# Side-chain changes in a nanobody directed at a molybdopterin synthase subunit

A lone tryptophan marks the site examined here on the bacterial molybdopterin synthase sulfur carrier subunit. It lies on a strand, flanked by acidic residues, and the site continues through a loop onto a helix. The binder is a nanobody (VHH). All structures and effects on binding described here are computed predictions, not measurements.

Target sequence: MRVTVKLFATFRDGRFKVEEWDLPEESRLMDVLQPLNIKPKEVAICLVNGRNVNEQHVLKDGDTIALFPPVGGG

Starting nanobody: QWQLVESGGGLVQAGGSLRLSCTASGFTGILDKMGWYRQTAGNEREWVAFINKGGNPNYADSVKGRFTISRDNAKNTVYLQMNSLKPEDTAVYYCAAYYFGRRITFHWGQGTPVTVSS

Co-folded model of the target and the binder:
């Protein structure tokens, strides 16, 4: 299946803004975090298609993932 | 097209050792990351250890000092030496690998069960 990974703020540093990835069926959000070297606790906001999820969330073909680090009082 | 085939799971007593292996077939080149997840009866999955193509490993805190990951790039094979096993290590262990081509790809195997009895 194919998903779109969007990184925001400091997660972009040394990485990318937007990429498409090819993942096996039943991949979870944590499988996206692993190659990025991002621990689940480092993610302030994790969105799949605009909705908050946790790292155990099962992804679907065509999903858009958005990852935001903590930015302080907002 | 490329597939991961793992082996080496089984039943072992606490304090014992197992060695898991996993080979990528159908891939030409060197995979960027290879490693292991495990999944317990509660359906939670955790990563266990991953190693990049340069041989630099990374371990979950729960297995540091007990597990050693290594790889053979010529064979696209990753190994997990599991020592000092505990009952809480009981899980299905999934081999996983990432390739950082034009698009990042990720594959995982069918899983190999490991049971550690007290």
């Amino acid at each position: 299946m194919r998903v779109t990974v969007k990184l925001f703020a400091t997660f972009r540093d040394g990485r990318f803004k937007v990429e498409e990835w090819d993942l096996p069926e039943e991949s979870r959000l944590m499988d996206v975090l692993q190659p990025l070297n991002i621990k689940p606790k480092e993610v302030a906001i994790c969105l799949v298609n605009g909705r908050n999820v946790n790292e155990q969330h099962v992804l679907k073909d065509g999903d858009t993932i958005a990852l935001f680090p903590p930015v302080g009082g907002g | 097209q490329w597939q991961l085939v793992e082996s080496g799971g089984g039943l072992v007593q606490a304090g014992g050792s197992l060695r898991l292996s996993c080979t990528a077939s159908g891939f030409t080149g060197i995979l960027d990351k290879m490693g292991w997840y495990r999944q317990t009866a509660g359906n939670e999955r955790e990563w266990v250890a991953f190693i990049n193509k340069g041989g630099n490993p990374n371990y979950a805190d729960s297995v540091k000092g007990r597990f050693t990951i290594s790889r053979d790039n010529a064979k696209n094979t990753v190994y997990l030496q599991m020592n000092s096993l505990k009952p809480e290590d009981t899980a299905v262990y999934y081999c996983a690998a990432y390739y950082f081509g034009r698009r990042i790809t990720f594959h995982w195997g069918q899983g190999t069960p490991v049971t550690v009895s007290s």

Numbering is sequential along each chain and follows no antibody scheme. Target residues are always labelled as such, and all others belong to the binder.

In the starting model, the binder's CDR3 loop runs along target Glu20, Trp21 and Asp22 and also reaches the helix at target Asp31, Gln34 and Pro35. Lys33 of CDR1, Phe50 of CDR2 and the framework residues Tyr37 and Arg45 meet the same helix. Each variant is made from, and compared with, the best design so far, called the baseline.

## 1. Arg103Tyr and His107Val

Together, the CDR3 changes Arg103Tyr and His107Val are predicted to be deleterious. In the baseline, Arg103 forms a salt bridge with target Glu20 and lies against target Arg2, while His107 only grazes target Pro24. The variant cannot be placed reliably on the target, so contacts do not reveal which change is responsible. Neither is kept.

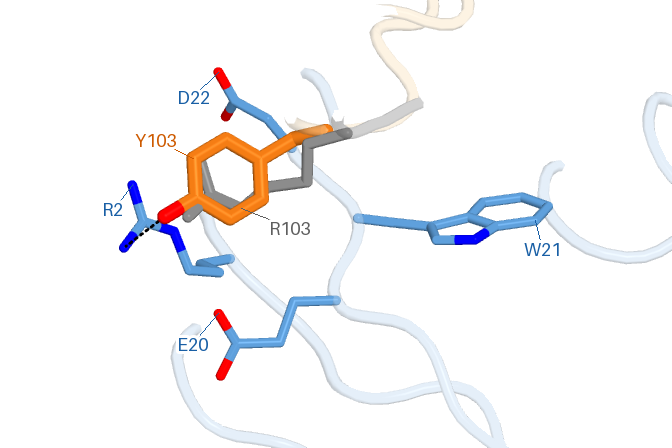
Arg103Tyr is shown with the old side chain in gray, the new one in orange, and target Arg2, Glu20, Trp21 and Asp22 in blue. These views use one predicted model apiece and draw its polar contacts as dashes; only those that persist from model to model count as bonds in the text.

## 2. Thr105Ala

Thr105Ala, in CDR3, is predicted to be neutral. Threonine and alanine both just brush target Asp22, which suggests that the threonine's hydroxyl and methyl groups add little to the interface. The baseline retains Thr105.

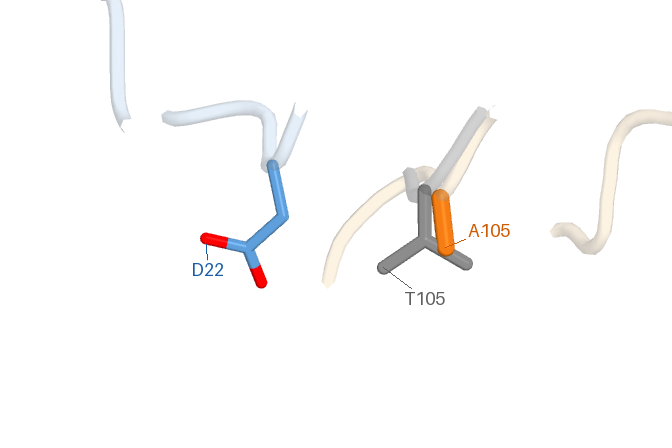
Thr105Ala is shown beside target Asp22.

## 3. Tyr98Trp

With Tyr98Trp in CDR3, the modelled interface is about as good as before. Both rings rest on target Gln34 and Pro35, but tryptophan lacks the tyrosine's hydrogen bond to the backbone of target Asp31. Lys33 and Tyr37 also lose contacts with the helix, while Trp47 gains packing and a hydrogen bond to the backbone of target Met30. These shifts may offset one another. Tyr98 stays.

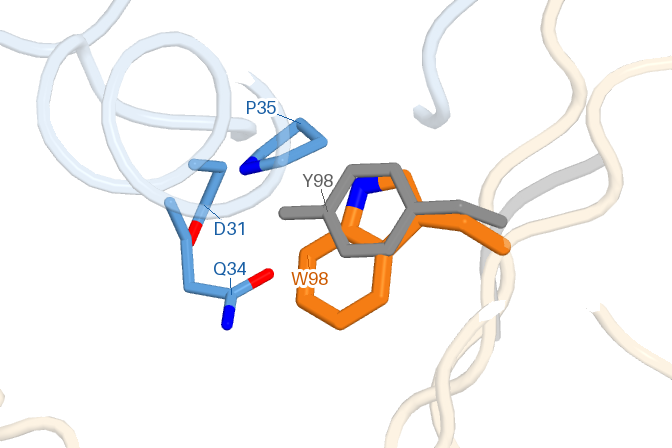
Tyr98Trp is shown with target Asp31, Gln34 and Pro35.

## 4. Asp32Asn and Asn58Asp

Asp32Asn in CDR1 and Asn58Asp in CDR2 give a predicted gain. Neither position touches the target steadily in either model, so direct contacts do not explain it. The pair moves a negative charge from one loop to another, which might improve longer-range electrostatics. Both changes enter the baseline.

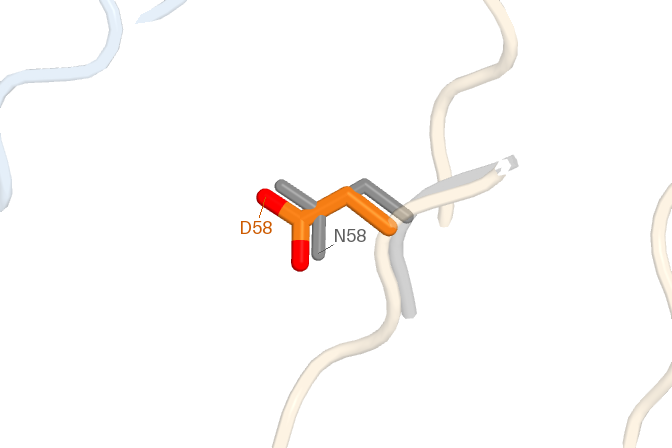
Asn58Asp is shown with no target residue near enough to draw.

## 5. Asn52Asp and Tyr99Asp

Combining Asn52Asp in CDR2 with Tyr99Asp in CDR3 is expected to make little difference. Both positions lack lasting contact with the target, before and after. Elsewhere, Arg103 gains a salt bridge to target Asp22, with no evident net benefit. The baseline is unchanged.

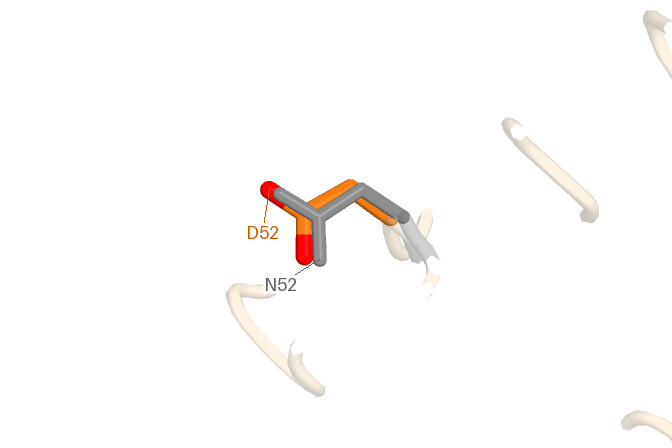
Asn52Asp is shown without target residues, as none lies close by.

## 6. Tyr99Asp and Phe106Leu

With Tyr99Asp and Phe106Leu, both in CDR3, the modelled interface improves greatly. Position 99 still makes no steady contact. Leu106 keeps the phenylalanine's packing on target Pro24 and Asp31, but gives up contact with target Leu23 and a backbone hydrogen bond with target Asp22. Framework Trp108 shifts from target Glu26 and Ser27 to target Asp31, and Arg103 now leans on target Asp22.

The smaller leucine may let its neighbours settle more favorably, although neither change is tested alone. Both are carried forward.

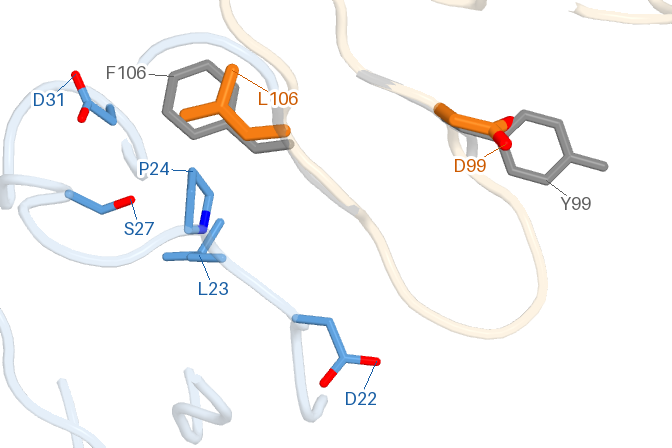
Phe106Leu and Tyr99Asp are shown with target Asp22, Leu23, Pro24, Ser27 and Asp31.

## 7. Arg103Gln and Ile104Leu

The CDR3 variant carrying Arg103Gln and Ile104Leu is far less likely to bind, by the model. In the baseline, Arg103 spans target Arg2, Glu20 and Asp22, while Ile104 sits against target Trp21 and pairs its backbone with that of target Asp22. No dependable arrangement emerges for the variant. Either a shorter polar side chain at 103 or altered branching at 104 could unsettle this pairing, and both changes are dropped.

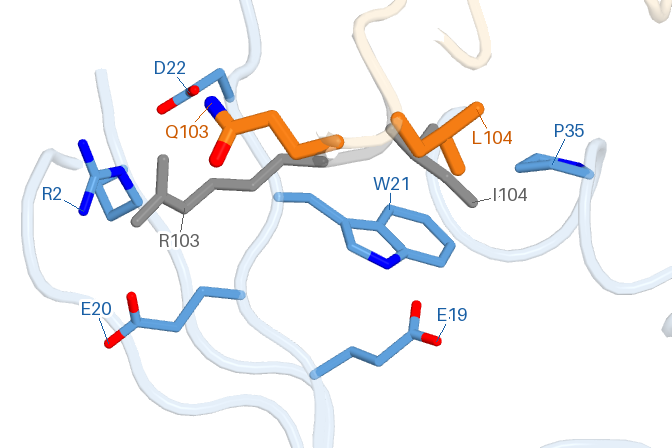
Arg103Gln and Ile104Leu are laid onto the baseline pose, near target Arg2, Glu20, Trp21, Asp22 and Pro35.

## 8. Asp58Tyr

Asp58Tyr, in CDR2, brings a large predicted loss. In the current baseline, Asp58 forms a salt bridge with target Lys39, a contact not seen when the aspartate first appears. Tyrosine trades this for packing on target Asn37. Lys33 also loses a hydrogen bond to target Gln34, and Trp108 leaves target Asp31, though Tyr37 gains a hydrogen bond there. A carboxylate probably suits this lysine-bearing loop better than a neutral ring, and Asp58 stays.

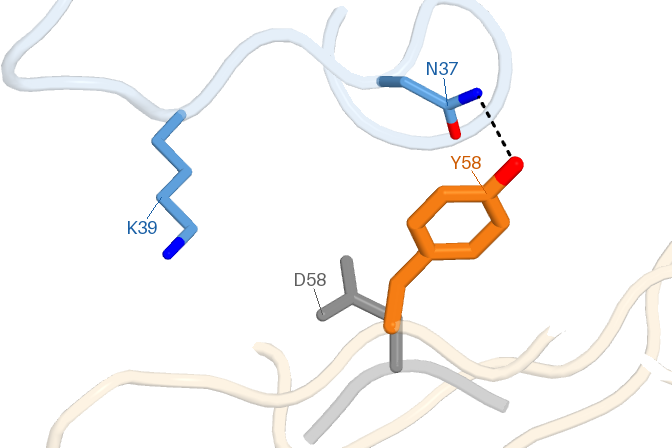
Asp58Tyr is shown beside target Asn37 and Lys39.

## 9. Tyr98Phe and Arg103His

Tyr98Phe with Arg103His, both in CDR3, is expected to hurt considerably. Phe98 still covers target Gln34 and Pro35 but has no hydroxyl to offer the backbone of target Asp31. His103 makes a hydrogen bond to target Asp22 in place of the arginine's salt bridge and broad packing. Variant 3 tolerates losing the same bond at 98, which points toward position 103 without proving it responsible. The pair is discarded.

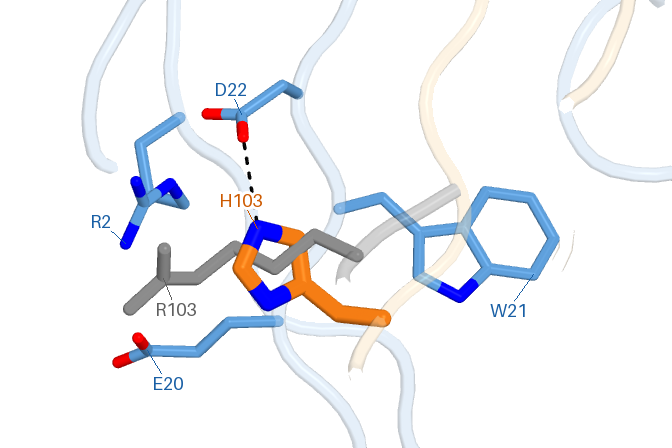
Arg103His is shown with target Arg2, Glu20, Trp21 and Asp22.

## 10. Phe50Asn and Arg103Ala

Phe50Asn in CDR2 and Arg103Ala in CDR3 are predicted to be strongly deleterious together. They remove the ring that lies on target Gln34 and the long side chain that reaches target Arg2, Glu20 and Asp22. The model finds no convincing placement, perhaps because packing shrinks at both helix and strands. The baseline stands.

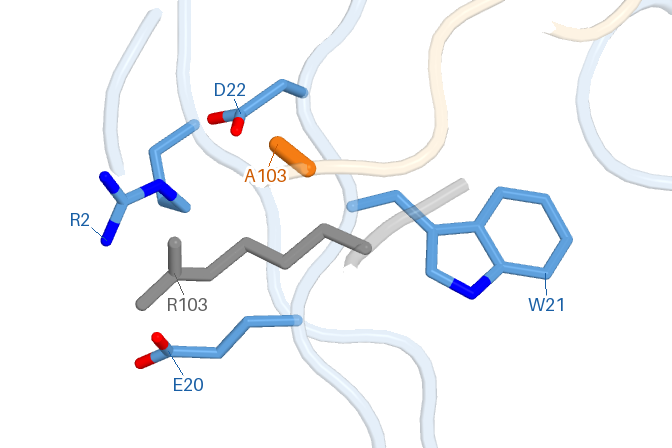
Arg103Ala is superimposed on the baseline pose, with target Arg2, Glu20, Trp21 and Asp22.

## 11. Phe50Trp and Arg103Thr

Pairing Phe50Trp with Arg103Thr produces a large predicted loss. The same baseline contacts are at stake, and the variant's position on the target is uncertain. Tryptophan may be too bulky beside target Gln34, or threonine too short to cover the target's strands, but the effects cannot be separated. Neither change is adopted.

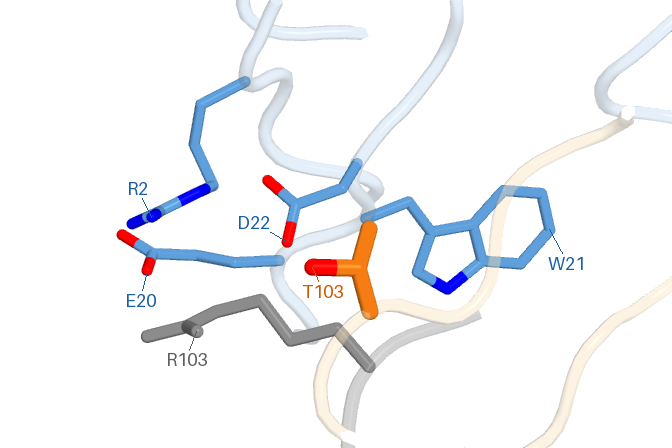
Arg103Thr is laid onto the baseline pose beside target Arg2, Glu20, Trp21 and Asp22.

## 12. Phe100His

With Phe100His in CDR3, the modelled interface deteriorates. Phenylalanine packs against target Pro35, whereas histidine hardly reaches it. Leu106 picks up contacts with target Asp22 and Leu23, but Lys33, Arg103 and Trp108 all give up contacts. Proline rings pack well on aromatic faces, and the smaller, more polar imidazole is probably a poorer partner. Phe100 is retained.

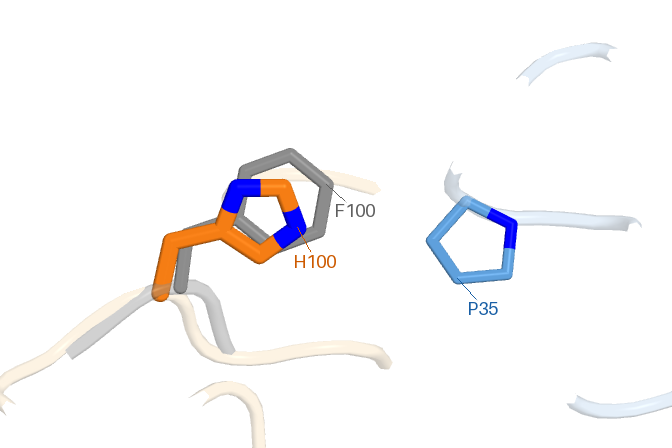
Phe100His is shown next to target Pro35.

## 13. Arg103Ser

Arg103Ser alone makes the nanobody much less likely to bind, by the model. Serine only skims target Arg2, Glu20 and Trp21, so both the arginine's packing and its salt bridge to target Glu20 disappear. A small polar side chain seems inadequate at this CDR3 position, although this variant cannot distinguish lost charge from lost bulk. The change is not kept.

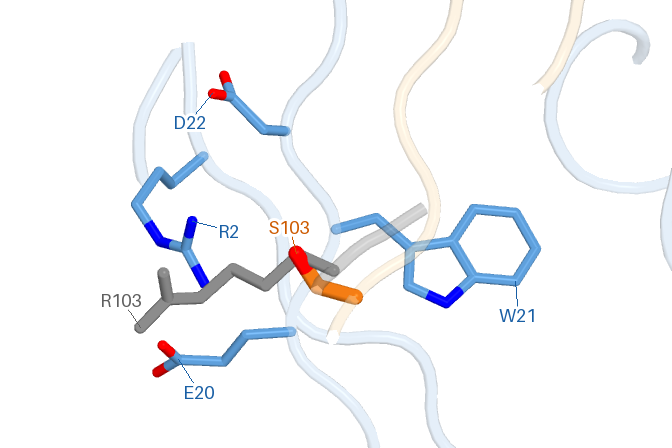
Arg103Ser is shown with target Arg2, Glu20, Trp21 and Asp22.

## 14. Phe50Leu

Phe50Leu, in CDR2, is expected to hurt severely. The baseline's ring lies against target Gln34, and with leucine the model settles on no trustworthy complex. Since leucine is also hydrophobic, the size and flat face of the phenyl ring may be what matters against the glutamine. Phe50 remains.

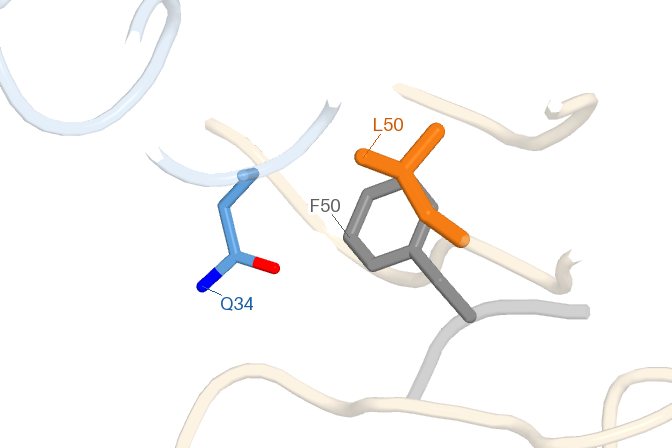
Phe50Leu is shown beside target Gln34.

## 15. Arg103Leu

Arg103Leu, in CDR3, is predicted to be beneficial. Leucine preserves the packing on target Arg2, Glu20 and Asp22. It forfeits the salt bridge to target Glu20, but also removes a positive charge from beside target Arg2. Set against the serine result, this suggests that the arginine serves mainly through its aliphatic stem, and that leucine supplies a similar surface without the repulsion. Leu103 joins the baseline.

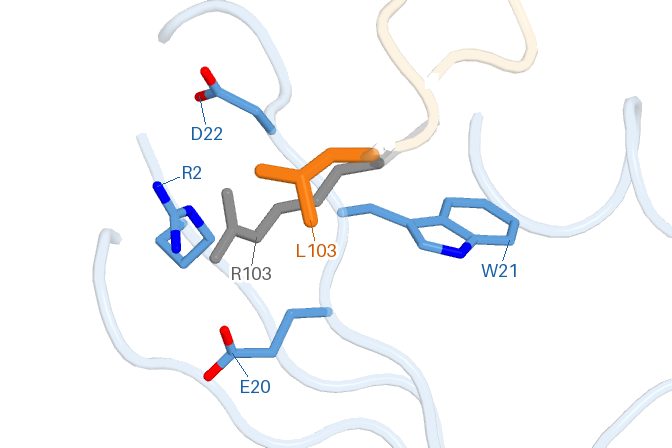
Arg103Leu is shown with target Arg2, Glu20, Trp21 and Asp22.

## 16. Leu106Tyr

After Leu106Tyr in CDR3, the modelled interface deteriorates sharply. Tyrosine keeps contact with target Pro24 and Asp31, adding a hydrogen bond to the latter and packing on target Leu23. However, Leu103 loses target Arg2 and Asp22, and Lys33 loses a hydrogen bond to target Gln34. The larger ring appears to gain local contacts at the expense of the wider fit. Leu106 stays.

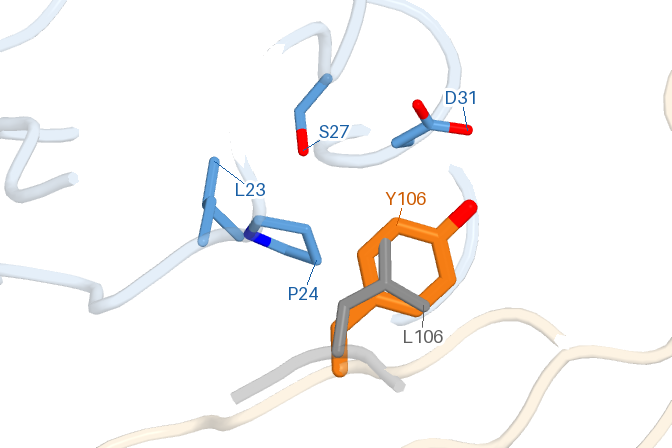
Leu106Tyr is shown among target Leu23, Pro24, Ser27 and Asp31.

## 17. Leu106Gln

Leu106Gln results in a large predicted loss. Leucine nestles against target Pro24 and Asp31, while the glutamine variant has no reliable binding geometry. The two side chains are similar in size, so the likely cost is placing a polar amide where a nonpolar surface meets the proline. The baseline is unchanged.

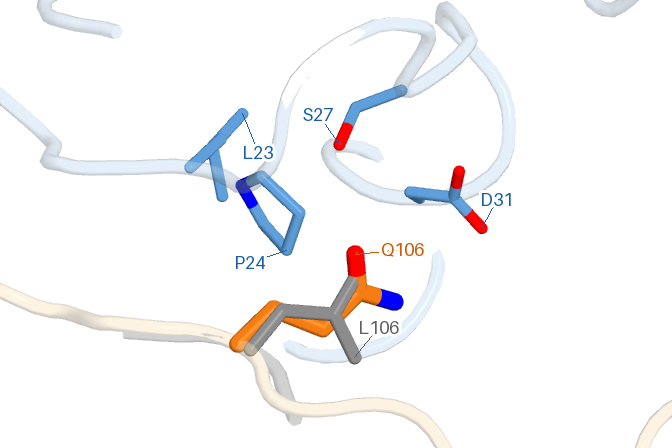
Leu106Gln is shown with target Leu23, Pro24, Ser27 and Asp31.

## 18. Leu103Asn and Ile104Val

The adjacent CDR3 changes Leu103Asn and Ile104Val are predicted to be highly deleterious. Asparagine makes the side chain facing target Arg2, Glu20 and Asp22 polar, and valine shortens the one against target Trp21. Reduced nonpolar packing is a plausible cause, but the complex is too uncertain to show it. Both changes are set aside.

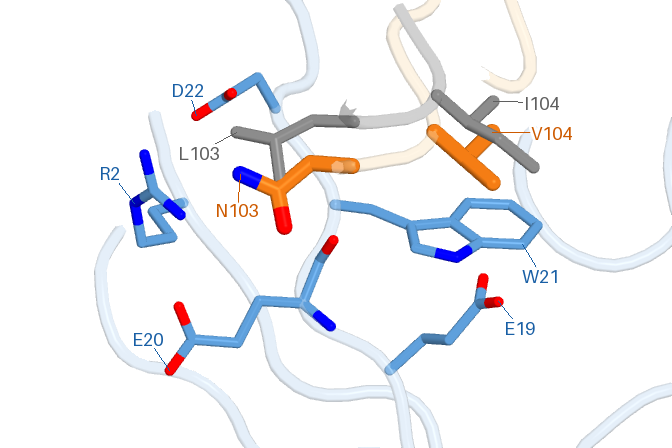
Leu103Asn and Ile104Val are shown with target Arg2, Glu19, Glu20, Trp21 and Asp22.

## 19. Lys33Leu and Phe50Tyr

Lys33Leu in CDR1 with Phe50Tyr in CDR2 leaves the nanobody far less likely to bind, by the model. Lys33 donates hydrogen bonds to target Gln34 and Asn37, which a leucine side chain cannot do, and tyrosine adds a hydroxyl to the ring beside target Gln34. The variant adopts no well-defined position, and the loss cannot be assigned to either change. Neither is carried forward.

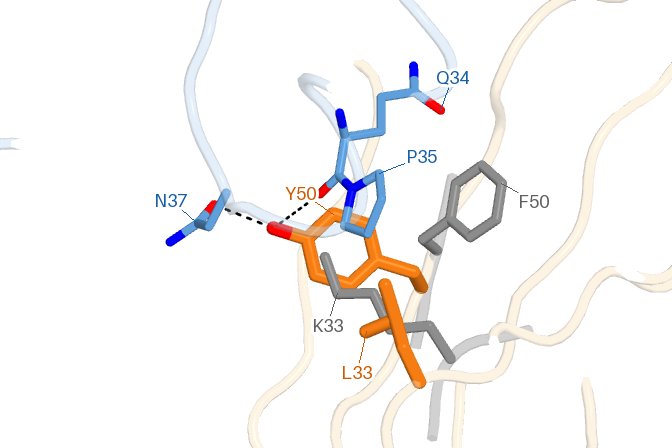
Lys33Leu and Phe50Tyr are shown with target Gln34, Pro35 and Asn37.

## The resulting design and the target's preferences

The best design is variant 15, which carries Asp32Asn, Asn58Asp, Tyr99Asp, Arg103Leu and Phe106Leu. It represents a large predicted gain over the start, although its interface is modelled with only moderate confidence.

Final nanobody: QWQLVESGGGLVQAGGSLRLSCTASGFTGILNKMGWYRQTAGNEREWVAFINKGGNPDYADSVKGRFTISRDNAKNTVYLQMNSLKPEDTAVYYCAAYDFGRLITLHWGQGTPVTVSS

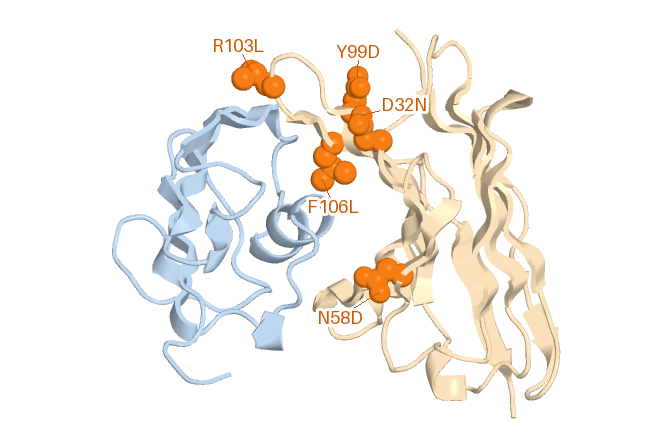
The whole final complex is shown with the target in pale blue, the binder in pale orange, and side chains that differ from the start as orange spheres.

Along the target's strands and the adjoining loop, the predictions favor medium-sized aliphatic side chains in CDR3. Leu103 lies across target Arg2, Glu20 and Asp22, Ile104 meets target Trp21 while pairing its backbone with target Asp22, and Leu106 covers target Pro24 and Asp31. The evidence for isoleucine is weaker, since it is never changed alone.

At the helix, they favor aromatic rings over target Gln34 and Pro35: phenylalanine at 50 and 100, and tyrosine or tryptophan at 98. Polar contacts border this patch, with Asp58 facing target Lys39, Lys33 bonding to target Gln34 and Asn37, and Arg45 pairing with target Asp31. Of these three, only Asp58 is tested in isolation.

The predictions disfavor serine at 103, tyrosine or glutamine at 106, leucine at 50, histidine at 100 and tyrosine at 58. Although this site is rich in charge, they favor well-fitted nonpolar packing in CDR3, even at the cost of a salt bridge or a hydrogen bond.